A protein surface that sets an acidic helix beside an exposed strand poses a mixed problem in recognition. The carboxylates must stay in water or find polar partners, the nonpolar side chains among them offer patches to bury, and the strand backbone accepts hydrogen bonds only from a well-aligned neighbor. Such a site, on a DUF503 domain-containing protein from Filifactor, was the target of a nanobody. All structures and outcomes here were computed, and none was measured at the bench.

Target sequence: MKIGILEITLLLYEVNSLKEKRIILKSLIQKLKNRYNISISEISYNDVWKNAKIGIAAVSNSKSHLDSTLDHILDFIDTDGRMEMIDVKREVIL

Starting nanobody: QVQLQESGGGLVQPGGSLRLSCAASGTTYIPVSMGWYRQAPGKERELVASIRFLTRKNYAESVEGRFTISRDNVKNTLYLQMNSLKPEDTAMYYCRDDRRGSWGQGTQVTVSS

Structure prediction before any mutation:
Amino acid sequence: MKIGILEITLLLYEVNSLKEKRIILKSLIQKLKNRYNISISEISYNDVWKNAKIGIAAVSNSKSHLDSTLDHILDFIDTDGRMEMIDVKREVIL
Amino acid sequence: QVQLQESGGGLVQPGGSLRLSCAASGTTYIPVSMGWYRQAPGKERELVASIRFLTRKNYAESVEGRFTISRDNVKNTLYLQMNSLKPEDTAMYYCRDDRRGSWGQGTQVTVSS
Repeated sequence: MKIGILEITLLLYEVNSLKEKRIILKSLIQKLKNRYNISISEISYNDVWKNAKIGIAAVSNSKSHLDSTLDHILDFIDTDGRMEMIDVKREVIL
Repeated sequence: QVQLQESGGGLVQPGGSLRLSCAASGTTYIPVSMGWYRQAPGKERELVASIRFLTRKNYAESVEGRFTISRDNVKNTLYLQMNSLKPEDTAMYYCRDDRRGSWGQGTQVTVSS
């Protein structure tokens, strides 16, 4: 069993409240859950409205499939016009 | 911490091509904001190209259309494809982690007939 882990720190450009932050993050999290077989949640900066840290875990028997899944997740987030990834930690546990 | 190592420089004729690489090692982090800089003798170091992750790219006017920045997150490697090289592209080329301020040692590119 192989486990892929992402820890992603986001900057949300046009956020003026915790309510706006939560709307954007909820939307992002739901879109990722719909597209990928992953566990995902906000893991830090819960009270900070311009920043978020998202934790993601995925499992597979294939390292190449896992690497592809993690890359696709990162590409999906990177193409959003309202947020920027400012820090990414990527691990694969074999 | 992250260590940056450039490679792929060399001597090439005008109109030629080179591909520079910058390997990032010593961490599980992906340096999200990276750039290529160059310094010719007697000149100030200047930005050549920058990338945020995979898709948000920026180029100096003097290289736009000729140079392409890219990266591979699995290999944690940044690239600069340099086409249609000119003598004025002669310089020491450096990669940089723009967020953390870390520099590589540089790789020499020389364009001469």

Numbering runs sequentially along each chain, without an antibody scheme. In the starting model, the nanobody's CDR1 lay along the target strand from Ile86 to Arg90. CDR2 reached the helix around Leu74 and Asp78 as well as the strand's Glu84 and Met85, while CDR3 met Ile86 and Asp87. This nanobody was the first working design, and each set of replacements was made on the working design of the moment and compared with it.

The first design carried Y29S/I30L/V32L in CDR1, and predicted binding dropped sharply. The nanobody's Tyr29 had rested on the target's Asp87 and Lys89, Ile30 had paired backbones with Val88 while touching Arg90, and Val32 had covered Ile86 through Val88. The variant could not be placed reliably. Losing the ring and two β-branched side chains, which favor an extended backbone, may have loosened the loop.

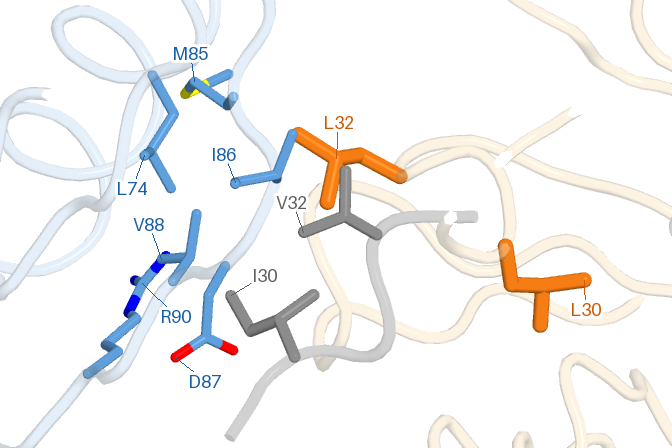
V32L and I30L near the target's Met85, Ile86, Val88 and Arg90, with old side chains gray, new ones orange and target residues blue. These views use one predicted model apiece and draw its polar contacts as dashes; the text counts only contacts that most of the models share.

The T28V/R52K/T55D change seemed to hurt badly in the prediction. In CDR2, Arg52 had formed a salt bridge with the target's Glu84, and Thr55 had hydrogen-bonded to Asp78. Thr28 in CDR1 had bonded to Arg90 through the backbone, which valine could also do in principle. No dependable pose emerged, but repulsion between the new aspartate and Asp78 was a plausible cause.

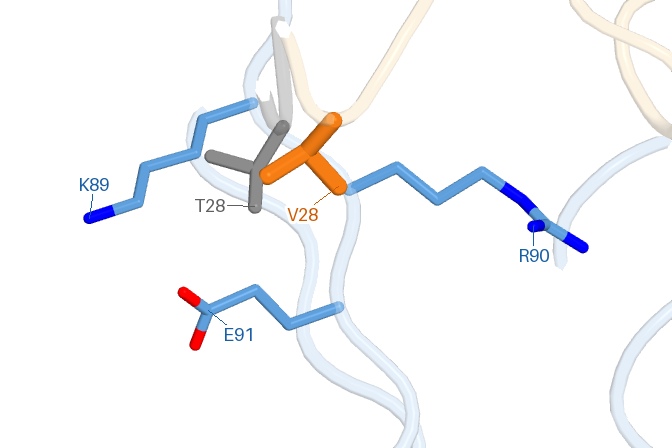
T28V beside the target's Lys89, Arg90 and Glu91, with the variant laid onto the working design's pose.

Computed affinity after T28E/F53H/R99W stood below that of the working design. The nanobody's Phe53 had spanned the target's Leu74, Asp78 and Met85, and Arg99 in CDR3 had hydrogen-bonded to the Ile86 backbone. Histidine offered a more polar ring to a partly greasy patch, and tryptophan removed a positive charge, though the uncertain placement left both explanations untested.

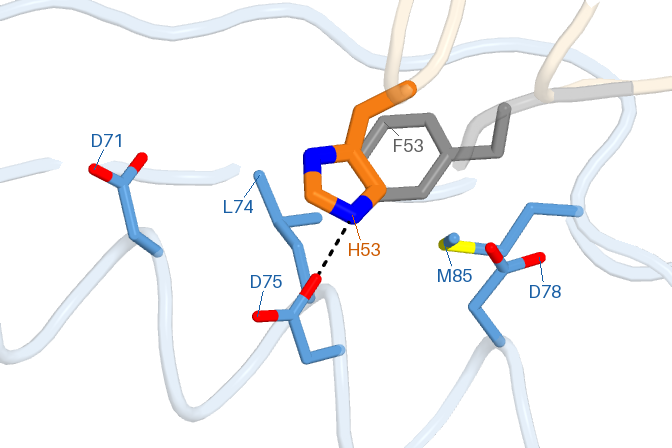
F53H among the target's Leu74, Asp75, Asp78 and Met85.

With Y29R/F53L/R56Y, modelled binding fell steeply. The design gave up the aromatic rings that had lain on the target's strand and helix, along with the arginine that had hydrogen-bonded to the target's Tyr13. Arg29 might have paired with Asp87, but it would also have neighbored Lys89, and no trustworthy arrangement was found.

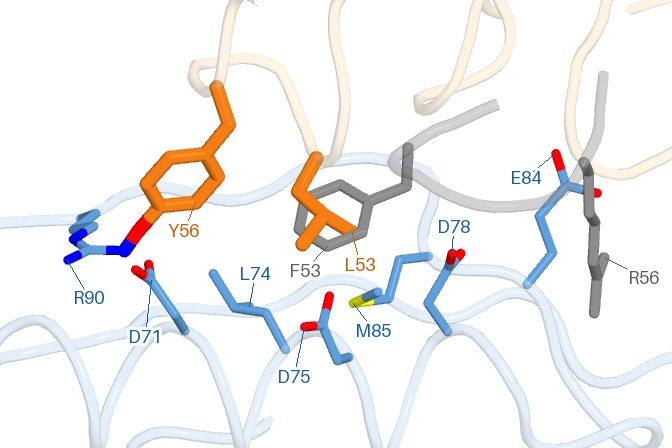
F53L and R56Y with the target's Leu74, Asp78, Glu84 and Met85.

The F53L/R56I/R99F change appeared strongly harmful in the model. Hydrocarbon side chains replaced the nanobody arginines that had bonded to the target's Tyr13 and Ile86. The pose was unresolved, but the loss of hydrogen-bond donors and positive charge probably suited this acidic surface poorly.

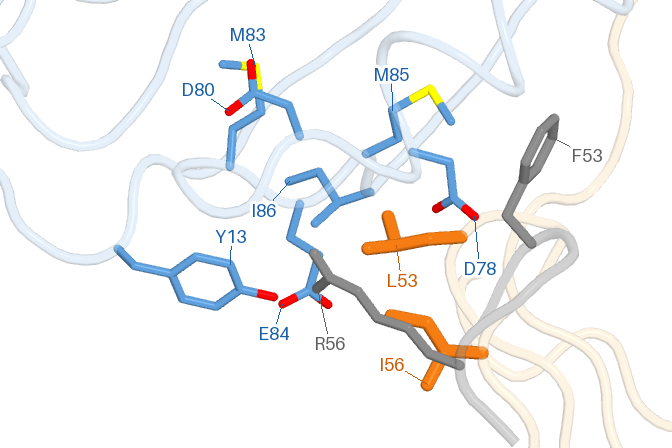
F53L and R56I near the target's Tyr13, Asp78, Glu84 and Met85.

After L54I/T55S/R56S, all in CDR2, predicted affinity lay below that of the working design. The nanobody's Leu54 had only grazed the target's Asp75 and Asp78, and serine preserved the hydroxyl of Thr55. Shortening Arg56, the partner of Tyr13, was the largest chemical change, although without a firm pose the loss could not be traced to it.

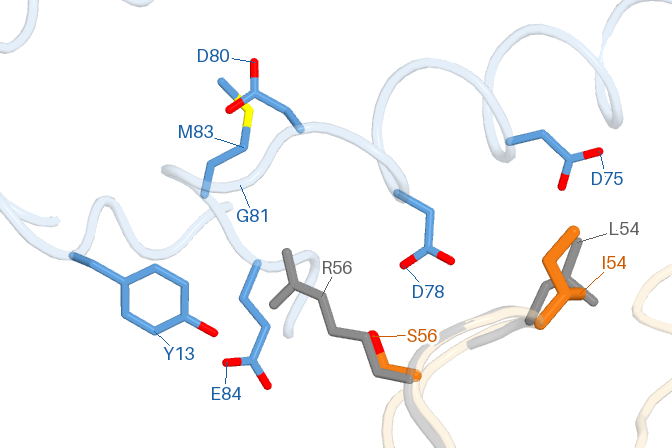
L54I and R56S, superimposed on the working design's pose, near the target's Tyr13, Asp75 and Asp78.

For Y29I/R52Q/F53W, computed binding declined greatly, and the complex was poorly defined. Glutamine at nanobody position 52 could still donate hydrogen bonds but could not form a salt bridge with the target's Glu84. Tryptophan may also have been too bulky for the space over Leu74 and Met85, while isoleucine lacked the flat face of Tyr29.

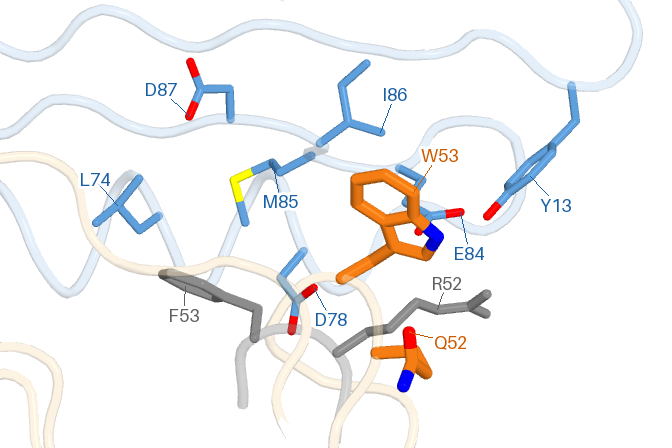
F53W and R52Q, overlaid on the working design's pose, with the target's Leu74, Asp78, Glu84 and Met85.

The T28V/Y29D/F53M change was predicted to do considerable harm. Aspartate put a negative charge where the nanobody's tyrosine had lain against the target's Asp87, and methionine exchanged a rigid ring for a flexible chain near Leu74. Either could have contributed, but the model settled on no clear binding geometry.

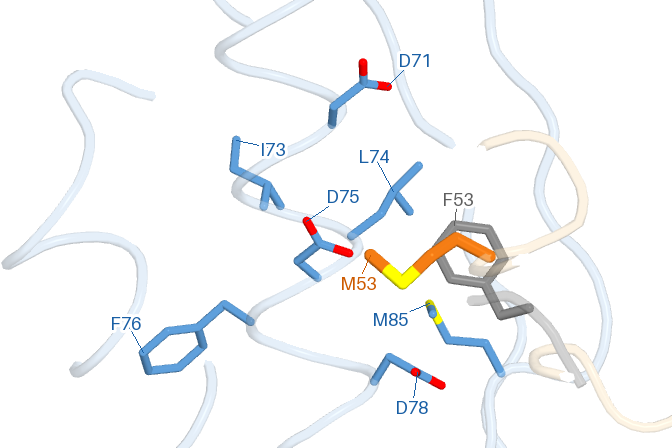
F53M beside the target's Leu74, Asp75, Asp78 and Met85.

Expected affinity after T28D/I30L/F53L stood far below that of the working design. The nanobody's Thr28 and Ile30 had made the backbone bonds to the target's Arg90 and Val88. Such bonds do not require a particular side chain, yet side chains influence backbone shape, so the pairing may have suffered indirectly. The pose was too doubtful to confirm this.

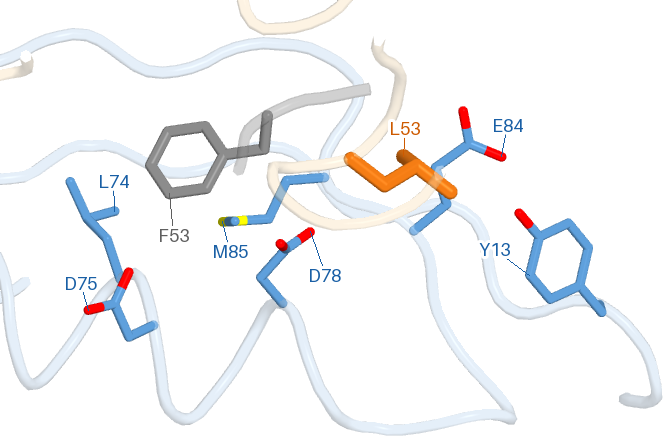
F53L, placed on the working design's pose, against the target's Leu74, Asp78 and Met85.

With Y29H/L54E/R99F, predicted binding weakened markedly, and the nanobody had no secure placement. Glutamate at position 54 would have brought a carboxylate close to the target's Asp75 and Asp78, so even a lightly engaged position could have become repulsive. Phe99, meanwhile, had no side-chain donor for the Ile86 backbone.

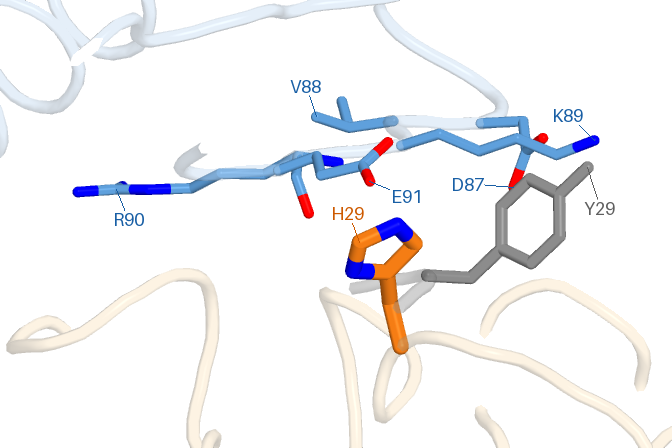
Y29H alongside the target's Asp87, Val88 and Lys89.

The T28D/Y29F/R100H change seemed very damaging in the model. Phenylalanine kept the ring of the nanobody's Tyr29, but histidine, mostly uncharged at neutral pH, was a poor substitute for Arg100 in its salt bridge with the target's Asp87. No reliable complex emerged, so the value of the tyrosine hydroxyl remained unknown.

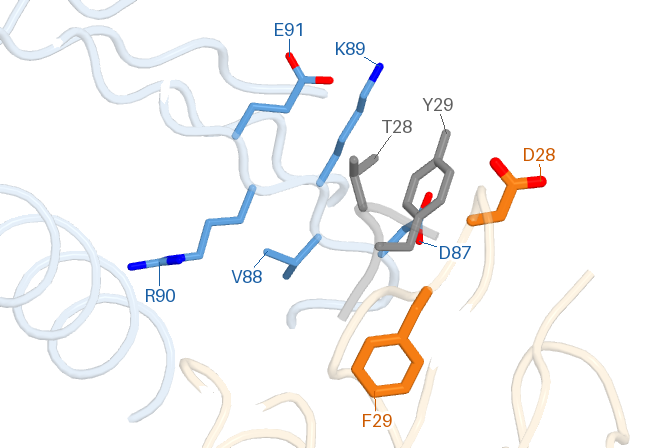
T28D and Y29F, set onto the working design's pose, by the target's Asp87, Lys89 and Arg90.

Modelled affinity after Y29S/V32L/F53L stood below that of the working design. The nanobody's Leu32 added some bulk near the target's Ile86 and Val88, while the rings over Lys89 and Met85 were both removed. Reduced packing was a reasonable inference, though the new contacts could not be established.

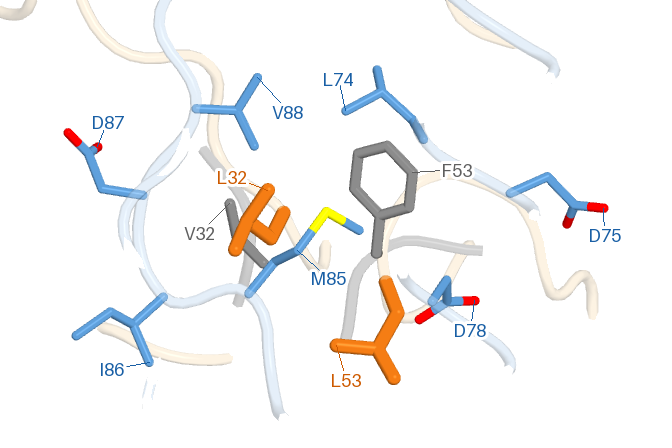
V32L and F53L with the target's Leu74, Met85, Ile86 and Val88.

With V32L/F53V/T55R, predicted binding rose, and this became the working design. The nanobody's Leu32 now lay on the target's Met85 and Val88, while the smaller Val53 kept Leu74 and Asp78 but let go of Met85. Arg55 traded threonine's hydrogen bonds to Asp78 for packing against Asp75. Elsewhere, nanobody Arg52 gained a salt bridge to Asp78 and a hydrogen bond to the Met85 backbone, and Leu54 met Asp71. Added positive charge beside the acidic helix probably helped, and leucine may have compensated for the lost ring, but the replacements were not tested separately.

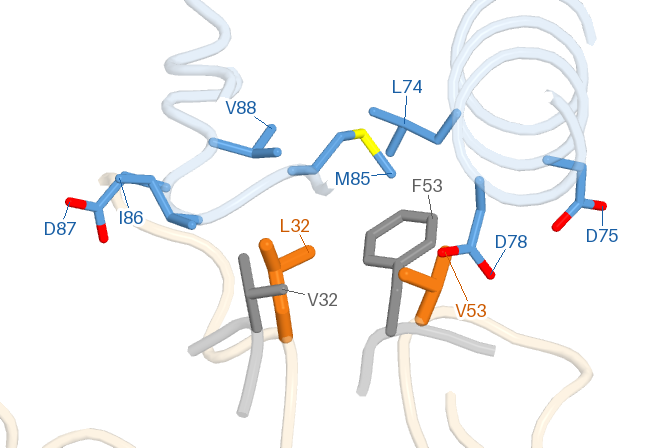
F53V and V32L among the target's Leu74, Asp78, Met85 and Val88.

On this new background, the T28N/Y29S/V53F change appeared to hurt predicted binding. The nanobody's Thr28 had been only loosely in touch with the strand, whereas Asn28 leaned on the target's Lys89 and paired backbones with Arg90. Ser29 hydrogen-bonded to Asp87 but lost tyrosine's packing on Asp87 and Lys89. Phe53 reached Met85 and kept Asp78 while leaving Leu74, and the nanobody's Asn73 lost a hydrogen bond to the target's Asp71. The new polar contacts apparently did not repay these losses.

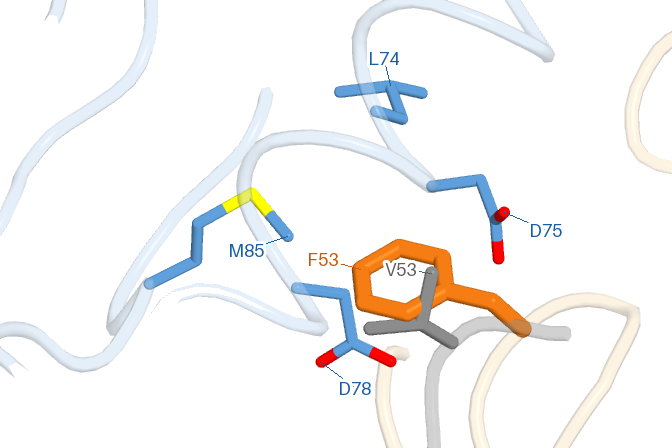
V53F near the target's Leu74, Asp75, Asp78 and Met85.

Computed affinity after Y29S/I30L/R99L fell far short of the working design. The nanobody's Tyr29 and Ile30 had covered the target strand from Asp87 to Arg90, and Arg99 had both packed on Ile86 and bonded to its backbone. All these strand partners changed at once, which may explain why no convincing pose was obtained.

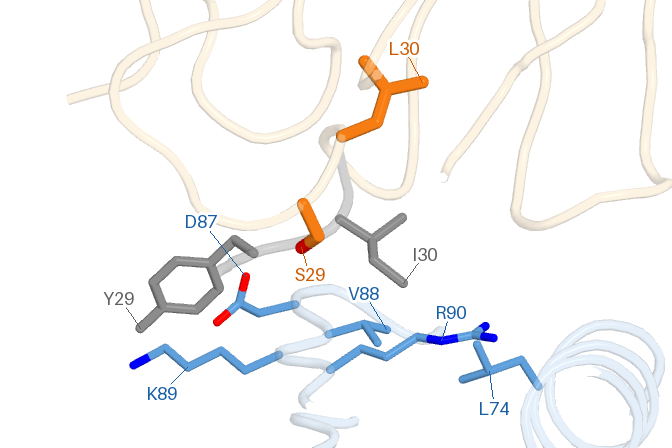
Y29S and I30L along the target's Asp87, Val88, Lys89 and Arg90.

With T28N/P31L/V53F, modelled binding rose sharply, and the variant became the working design. The nanobody's Asn28 again engaged the target's Lys89 and Arg90, and Phe53 now covered Leu74, Asp78 and Met85 together. Arg55 gained contact with Thr79, although Arg52 and Arg56 lost salt bridges to Asp78 and Leu54 left Asp71. Neither Pro31 nor Leu31 touched the target consistently, so any effect there was presumably indirect, perhaps through freeing the CDR1 backbone from the proline ring. Since T28N/V53F had fared poorly alongside Y29S, the difference lay in keeping Tyr29, introducing Leu31, or both.

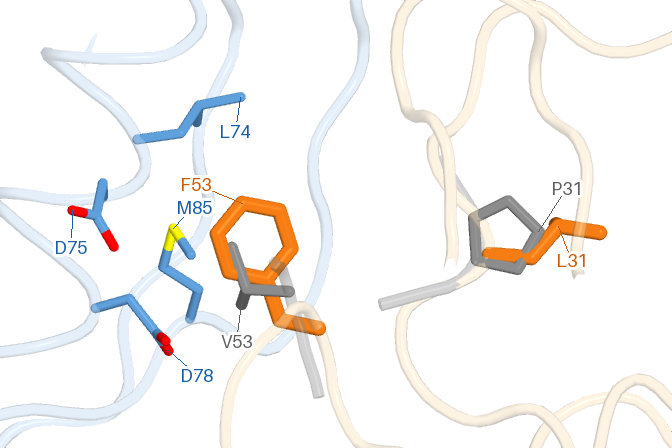
V53F and P31L, shown with the target's Leu74, Asp75, Asp78 and Met85.

The I30N/L32N/L54Y change seemed to hurt severely in the prediction. The nanobody's Ile30 and Leu32 had together enclosed the target's Val88, with Leu32 also resting on Ile86 and Asp87. Asparagines would have buried polar amides against this largely nonpolar patch, and tyrosine added bulk where Leu54 had merely brushed the helix. These remained inferences, as the variant's position was indeterminate.

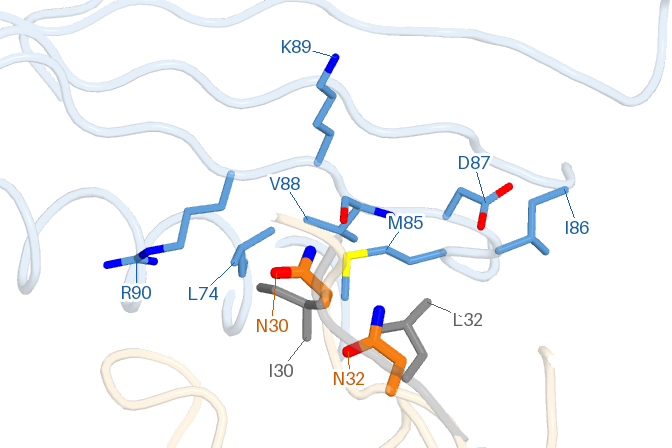
L32N and I30N, mapped onto the working design's pose, near the target's Ile86, Val88 and Arg90.

The best design overall was the one produced by T28N/P31L/V53F. It differed from the start by T28N/P31L/V32L/T55R, with Phe53 restored. Its predicted binding was far better than that of the starting nanobody, although the modelled interface was only moderately certain.

Final nanobody: QVQLQESGGGLVQPGGSLRLSCAASGTNYILLSMGWYRQAPGKERELVASIRFLRRKNYAESVEGRFTISRDNVKNTLYLQMNSLKPEDTAMYYCRDDRRGSWGQGTQVTVSS

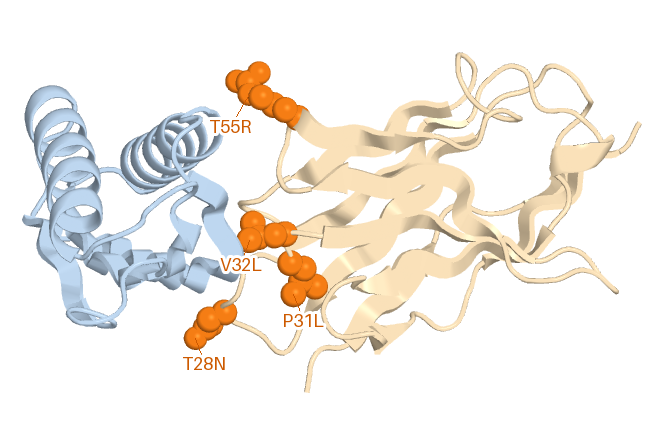
The whole final complex, with the target pale blue, the nanobody pale orange and side chains that differ from the start as orange spheres.

Along the target strand, the predictions favored backbone pairing from nanobody Asn28 and Ile30 to Arg90 and Val88, supported by Tyr29 across Asp87 to Lys89 and by aliphatic side chains at 30 and 32. Between strand and helix they favored a hydrophobic residue at 53, with phenylalanine covering Leu74 and Met85 in the best design and valine tolerated in one combination. Arginines answered the surrounding acids: in the final model, nanobody Arg52 paired with the target's Glu84, Arg55 with Asp75 and Arg99 with Asp87, while Arg52 and Arg99 also bonded to the strand backbone.

Every design that replaced the nanobody's Tyr29, Ile30, Arg52 or Arg99 was predicted to bind less well, as were those that placed acids at 54 or 55 beside the helix. Because replacements always came in groups, these cautions applied to combinations more firmly than to single residues. Overall, the predictions favored a binder that followed the strand, covered its nonpolar patches and presented positive charge to the carboxylates around them.